# Mutational analysis of a nanobody designed against a DUF2384 domain-containing protein

The nanobody covered a leucine-rich helical surface of its target, a DUF2384 domain-containing protein, together with adjoining loops bearing polar and charged side chains. All structures and binding effects were computed rather than measured, and may be mistaken.

Target sequence: MSAFPIHTAPGYQFEVTPDLSRLETRERLSHSAIGGFFAIIEKWGLSMEQAGDLLGDRPRSSVYKLKSVPKTLGPDELTRISYLVGIYKSLHILLPDELADQWMTRPNDNPLFRGRPPLDYVLRGIPAMQQVRSLLDAARGGQ

Starting nanobody: QVQLVESGGGLVQPGRSLRLSCAASGYTISGKFMAWYRQAPGKQRELVASIFMPSDIYYADSVKGRFTISRDNGKNTVYLQMNSLKPEDTAVYYCNVNNKEYWGQGTQVTVSS

Co-folded model of the target and the binder:
């Protein structure tokens, strides 16, 4: 079982976008963001190579180091983690926990994914992560 | 107020088929998480099949290839087609909407010689 409660992902803020251009802000957020990120990686059953791809092509050896000795992250990496945390939270609201954890890696016929796992789509980068977040937000509101 | 009414249960011989229906009222099921659970006497309730959005469908390993979940948004109804039924499928089957939020009363399925 993950170290995170289903409904409480660390480091996620809903109302105010932090100023990630400031080093002090990134220093404050990075430790919890890294913890949350690797908890999600474990829940989704992803490899360290895939984790690096999600962070914007961070090499696998650097990912292992980051996991063992957390460091201050750049704005891009923190932004990516913020989207992944939001996606994780939305999935656990919408679906039973076991299905929520499988969603990213299971084939999905939604036009956005075209029969491929949503993971393949979010690996395209931040705009794709935003689109997945928007898809899940729309499902929460109903239509 | 939300109501879910299951139907289609009964007593059947092994190898036969049943089709369960869950008609929803007071709630629009389009795009929502819909699931069938089952509970045999003395056992925990277990997820059998679910559908989320048009294309995100799940089956428990014990029913894959035999059961098919579907929905008809026009009738506001979700179905479970159960083929090649086995005695182990004997249980009360429950319809669930919106991730454990709304439940039907259940319909008994008994597979017996």
């Amino acid at each position: 079982m993950s170290a995170f409660p289903i409904h409480t992902a660390p480091g996620y803020q809903f109302e105010v976008t932090p100023d990630l251009s400031r080093l002090e802000t990134r220093e404050r957020l990075s430790h919890s963001a890294i913890g949350g990120f690797f908890a999600i990686i474990e829940k989704w059953g992803l490899s360290m190579e895939q984790a690096g791809d999600l962070l914007g092509d961070r090499p696998r050896s650097s990912v292992y180091k980051l996991k063992s000795v957390p460091k201050t992250l750049g704005p891009d990496e923190l932004t990516r983690i913020s989207y992944l945390v939001g996606i994780y939270k939305s999935l656990h609201i919408l679906l039973p926990d076991e299905l929520a954890d499988q969603w990213m890696t299971r084939p999905n016929d939604n036009p956005l994914f075209r029969g491929r796992p949503p993971l393949d789509y979010v690996l395209r980068g931040i705009p794709a992560m935003q689109q997945v977040r928007s898809l899940l937000d729309a499902a929460r509101g109903g239509q | 107020q939300v109501q879910l009414v299951e139907s289609g249960g009964g007593l059947v011989q092994p190898g036969r088929s049943l089709r369960l229906s869950c008609a929803a009222s007071g709630y629009t099921i389009s795009g929502k998480f819909m699931a069938w659970y089952r509970q045999a006497p003395g056992k925990q309730r277990e997820l059998v099949a679910s559908i989320f959005m048009p294309s995100d469908i799940y089956y428990a390993d014990s029913v894959k290839g035999r059961f098919t979940i579907s929905r008809d948004n026009g009738k506001n109804t979700v179905y479970l087609q159960m083929n090649s039924l086995k005695p182990e499928d004997t249980a009360v089957y429950y319809c669930n909407v919106n991730n454990k939020e709304y439940w039907g009363q259940g319909t008994q399925v008994t597979v017996s010689s």

Residues were numbered sequentially along each chain, not by an antibody convention. Every mutation was in the nanobody, and each design was compared with the parent sequence, the best design up to that point.

## 1. Phe52→Val

Phe52 in CDR2 lay against target Leu94, Leu95 and Ala139. With valine in its place, predicted binding was much weaker. No reliable bound arrangement emerged, suggesting that this hydrophobic patch needed the larger aromatic side chain.

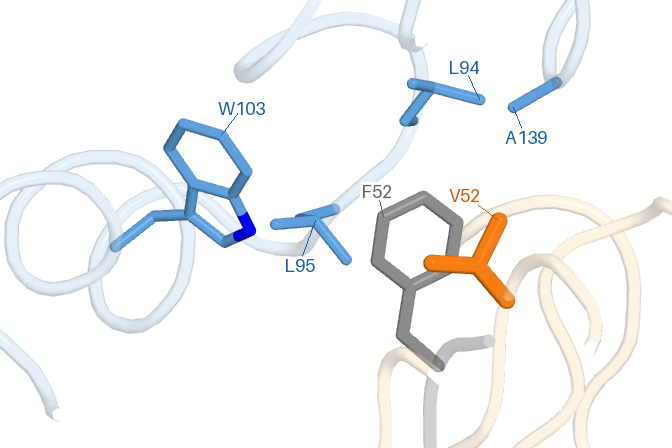
Phe52→Val, with the old side chain gray, the new one orange, and target Leu94, Leu95, Trp103 and Ala139 blue. Here and below, any dashes link polar atoms that lie close in one sampled model; the text goes by what most predictions agree on, which may be fewer bonds.

## 2. Tyr58→Val and Lys100→Pro

Tyr58 in CDR2 contacted target Leu99, while Lys100 in CDR3 had no consistent partner. Predicted binding was essentially unchanged, and the parent sequence was retained. Val58 reached target Leu99 and Arg106, and Pro100 stayed unengaged, so the aromatic ring at position 58 appeared dispensable.

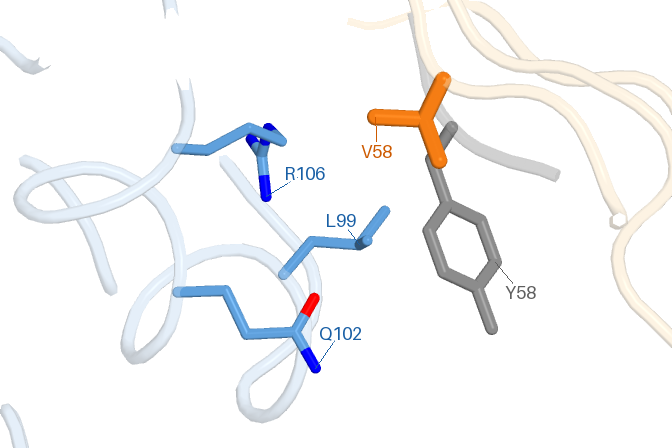
Tyr58→Val beside target Leu99, Gln102 and Arg106.

## 3. Asp56→Pro

Asp56 in CDR2 formed a hydrogen bond with target Trp103 and a salt bridge with target Arg106. The mutation was computed to be about neutral and was not adopted. Proline gave up both interactions but rested against Arg106, which may have offset their loss.

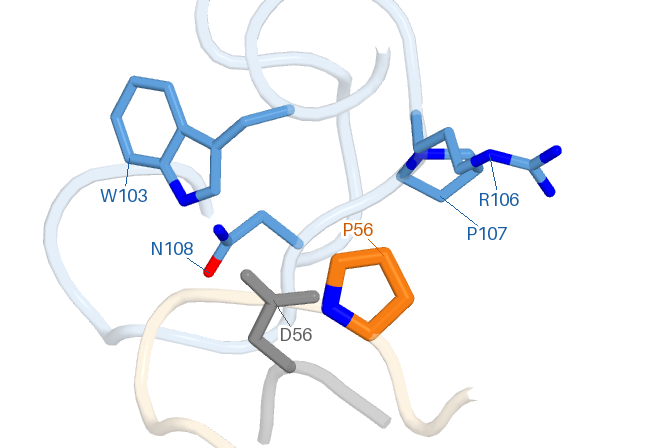
Asp56→Pro near target Trp103, Arg106 and Asn108.

## 4. Ser55→Leu and Asn99→Asp

Ser55 in CDR2 hydrogen-bonded to the target backbone at Asp109 and Asn110, as Asn99 in CDR3 did at Ile93 and Leu95. This design was expected to be a weaker binder. The nanobody shifted, Leu55 met target Leu135, and Asp99 kept no stable contact. Lost backbone hydrogen bonds were a plausible cause, although the two effects could not be separated.

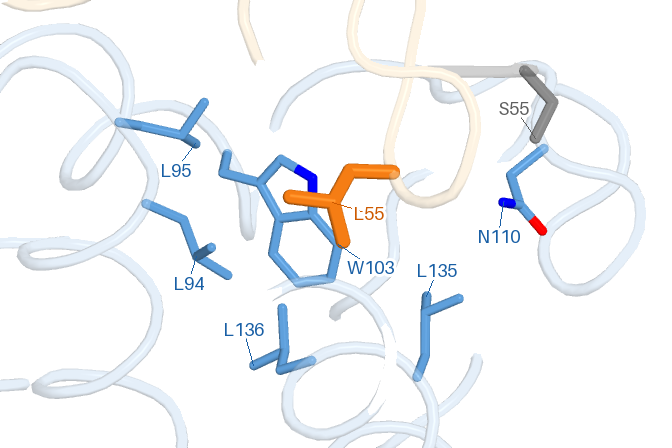
Ser55→Leu, with the old binder superimposed on the new pose, near target Trp103, Asn110 and Leu135.

## 5. Ser50→Asp

Ser50 in CDR2 only grazed target Leu99. Aspartate was computed to be highly unfavorable. The nanobody could not be placed with confidence, possibly because burying a carboxylate beside leucine would strip away its water without supplying a polar partner.

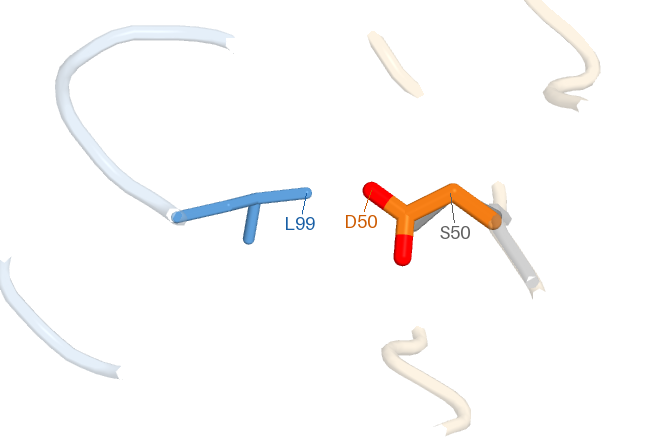
Ser50→Asp, overlaid on the parent pose beside target Leu99.

## 6. Asp56→Ile

Isoleucine replaced the CDR2 aspartate that bonded to target Trp103 and Arg106. The mutation was predicted to weaken binding. Ile56 instead packed against target Trp103 and Asn108. Because proline had removed the same polar interactions at no evident cost, the penalty more likely reflected a poor fit of the bulky, branched side chain.

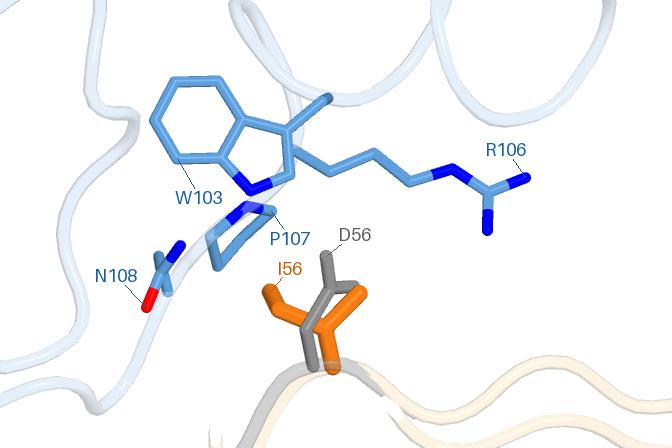
Asp56→Ile near target Trp103, Arg106 and Asn108.

## 7. Pro54→Val

Pro54 in CDR2 made no persistent contact with the target. Predicted binding was stronger with valine, and this design became the parent sequence. Val54 also lacked a partner, and neighboring Ser55 lost interactions with target Asp109 and Asn110. The contacts therefore did not explain the gain, though removing proline's backbone constraint may have helped.

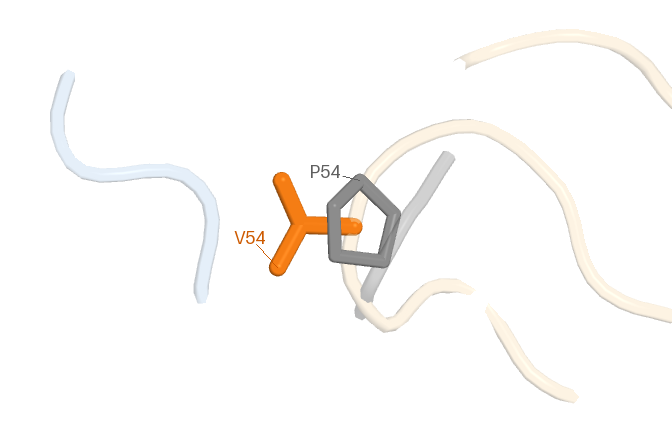
Pro54→Val, with no target residue near enough to show.

## 8. Ser55→Gly and Tyr58→Val

In CDR2, Ser55 now only brushed target Asp109 and Asn110, while Tyr58 lay against target Leu99. The pair was predicted to strengthen binding, and both mutations joined the parent sequence. Gly55 formed a backbone-to-backbone hydrogen bond with Asp109, and Val58 contacted target Leu99 and Arg106. Binder Val54 and Asp56 gained hydrogen bonds to target Asn110 and Asn108, respectively, while binder Ile57 and Asn99 each lost one. Glycine's flexibility may have let the loops fit together, but it was never tested alone.

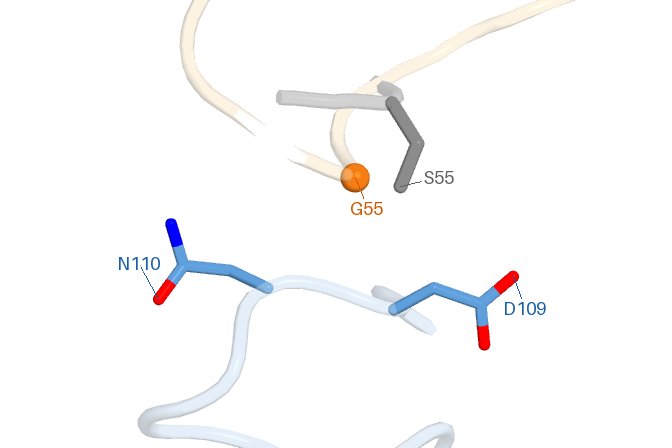
Ser55→Gly facing target Asp109 and Asn110.

## 9. Gly31→Glu

Gly31 in CDR1 made marginal contact with target Ala139. Glutamate was computed to be unfavorable. That contact remained marginal, while binder Asp56 lost its hydrogen bonds to target Trp103 and Asn108, suggesting an indirect disturbance of CDR2.

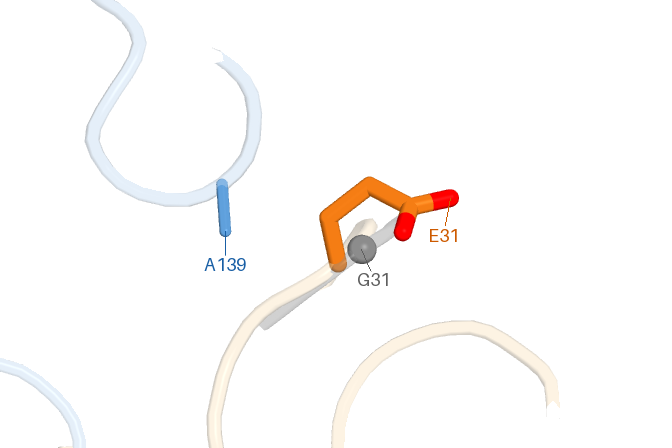
Gly31→Glu beside target Ala139.

## 10. Ser50→Asp and Asn98→Lys

Ser50 lightly touched target Leu99. Asn98 in CDR3 hydrogen-bonded to the backbone of target Leu94 and lay against target Leu95 and Pro96. The double mutant was expected to be a far weaker binder, and it yielded no dependable model of the complex. Ser50→Asp alone had behaved similarly in design 5, leaving the effect of lysine unresolved.

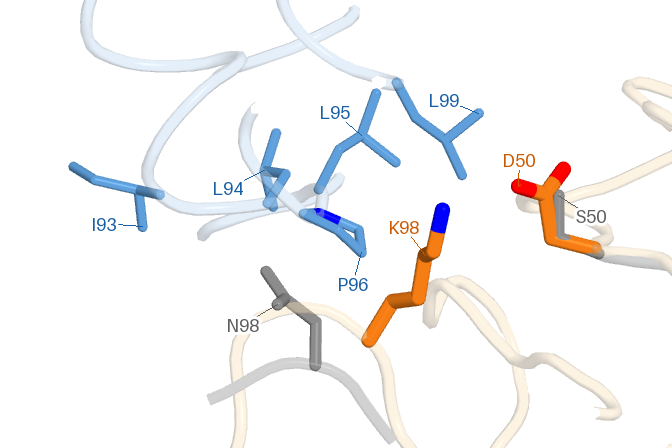
Asn98→Lys and Ser50→Asp, overlaid on the parent pose near target Leu94, Leu95, Pro96 and Leu99.

## 11. Lys100→Pro

Lys100 in CDR3 still had no regular partner on the target. Proline left predicted binding about the same and was not carried forward. Pro100 was likewise unengaged, which probably explained the tolerance, although adjacent Asn99 gained packing against target Ile93.

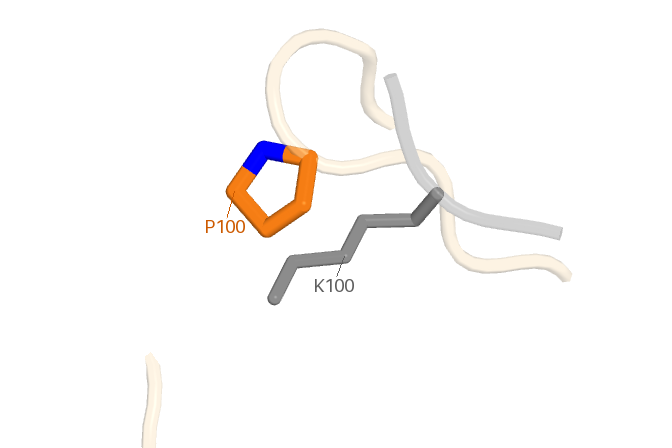
Lys100→Pro, with no target residue close enough to draw.

## 12. Lys32→Tyr and Val54→His

Lys32 in CDR1 skimmed target Ala139, Gly142 and Gln143, and the backbone of Val54 in CDR2 hydrogen-bonded to target Asn110. Together, the mutations were predicted to weaken binding greatly. The nanobody's placement became uncertain. Either new ring might have crowded the interface edge, but neither was examined separately.

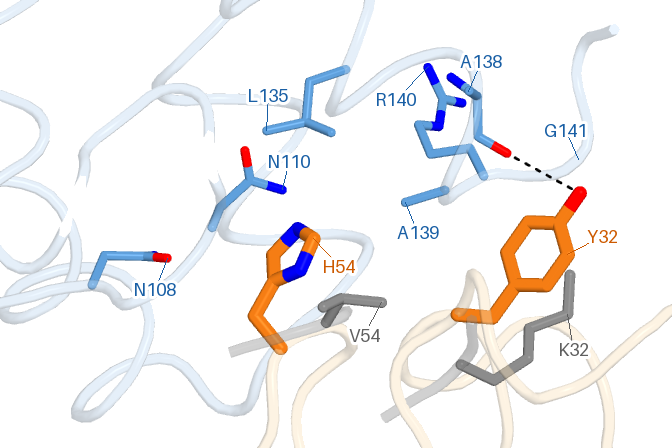
Lys32→Tyr and Val54→His near target Asn108, Asn110, Leu135 and Ala139.

## 13. Asn98→Met and Lys100→Pro

In CDR3, Asn98 engaged the target's Leu94 backbone, Leu95 and Pro96, whereas Lys100 had no lasting contact. The pair was computed to be roughly neutral, so the parent sequence stood. Met98 lost the hydrogen bond but still touched Leu95 and Pro96, suggesting that nonpolar packing could substitute for it.

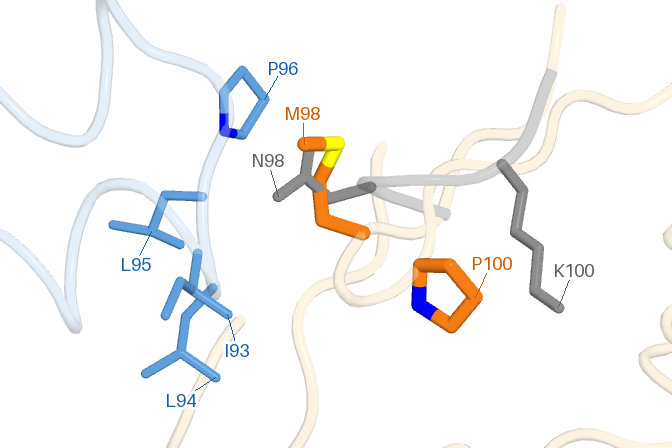
Asn98→Met and Lys100→Pro with target Ile93, Leu94, Leu95 and Pro96.

## 14. Gly55→Leu and Asn98→Asp

Gly55 shared a backbone hydrogen bond with target Asp109, and Asn98 contacted target Leu94 through Pro96. Predicted binding was weaker. Leu55 touched Asp109 without the hydrogen bond, and Asp98 disengaged, perhaps because a carboxylate cannot donate a hydrogen bond and suits nonpolar surroundings poorly. Either loss could have been responsible.

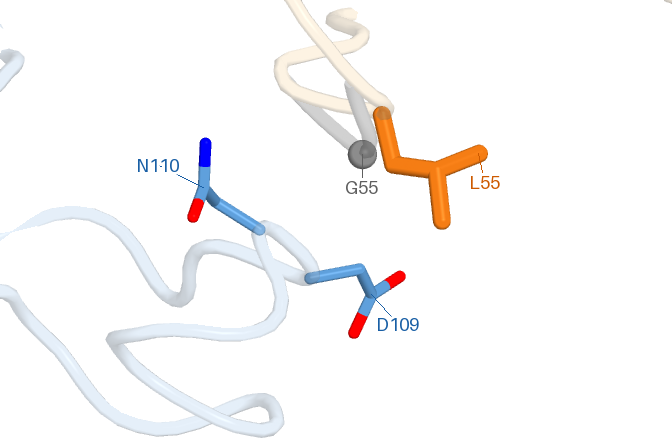
Gly55→Leu facing target Asp109 and Asn110.

## 15. Val58→Ala

Val58 in CDR2 sat against target Leu99 and Arg106. Shortening it to alanine was predicted to weaken binding. Ala58 lost Leu99 and scarcely reached Arg106, so a single methyl group appeared too small where both valine and tyrosine had made contact.

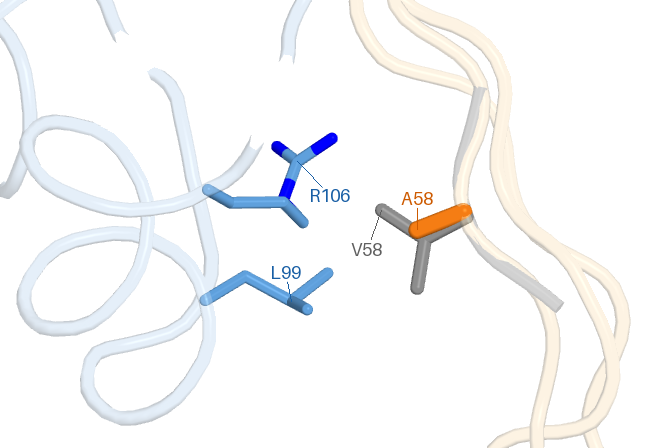
Val58→Ala beside target Leu99 and Arg106.

## 16. Gly31→Ile and Phe33→Leu

In CDR1, Gly31 just reached target Ala139, and Phe33 covered target Leu95, Pro96 and Leu99. The combination was computed to be strongly unfavorable. Ile31 packed against Ala139, while Leu33 kept Leu95 and Pro96 but lost Leu99. Reduced hydrophobic coverage may have mattered, as may the added bulk at position 31.

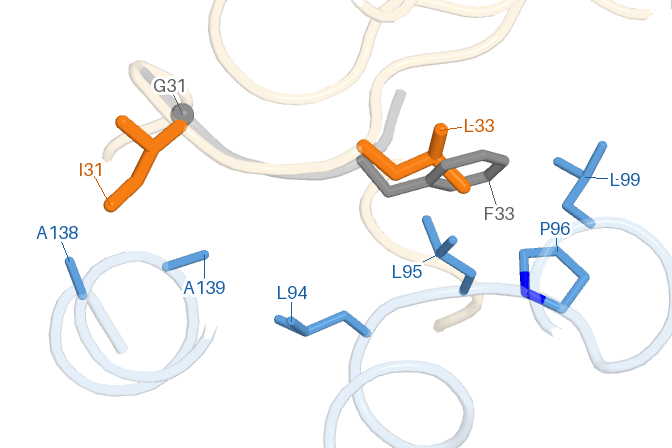
Phe33→Leu and Gly31→Ile near target Leu95, Pro96, Leu99 and Ala139.

## Best design and interface preferences

Design 8, carrying Pro54→Val, Ser55→Gly and Tyr58→Val, was the best overall and was expected to be a much stronger binder than the starting nanobody.

Final sequence: QVQLVESGGGLVQPGRSLRLSCAASGYTISGKFMAWYRQAPGKQRELVASIFMVGDIVYADSVKGRFTISRDNGKNTVYLQMNSLKPEDTAVYYCNVNNKEYWGQGTQVTVSS

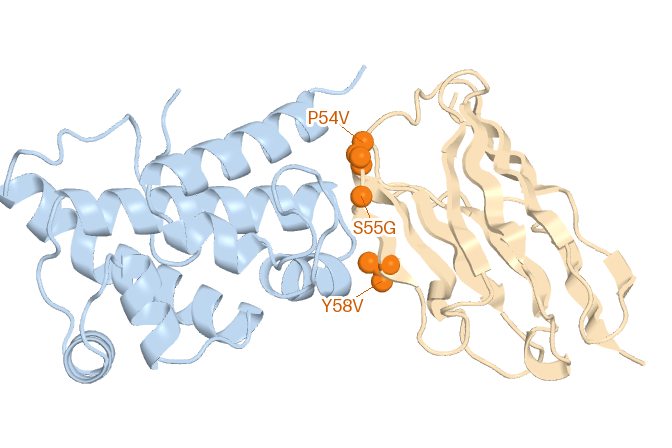
The final complex, with the target pale blue, the nanobody pale orange and the mutated side chains as orange spheres.

The predictions favored broad hydrophobic coverage of the target's leucines. Binder Phe52 covered target Leu94, Leu95, Leu136 and Ala139, and binder Phe33 covered target Leu95, Pro96 and Leu99, with support from binder Leu47 and Met53. Position 58 needed enough length to reach target Leu99, for which valine sufficed, while position 98 accepted asparagine or methionine. Opposite the target's polar Asn108–Asn110 loop, the preferred binder segment was Val54–Gly55–Asp56, which hydrogen-bonded largely through its backbone.

The predictions argued against shrinking binder position 52 to valine or 58 to alanine, placing acidic residues at 31 or 50, and using isoleucine at 56. Isoleucine at 31, leucine at 33 or 55, aromatic rings at 32 and 54, and charges at 98 or 99 also warranted caution, although each was tested only alongside another mutation.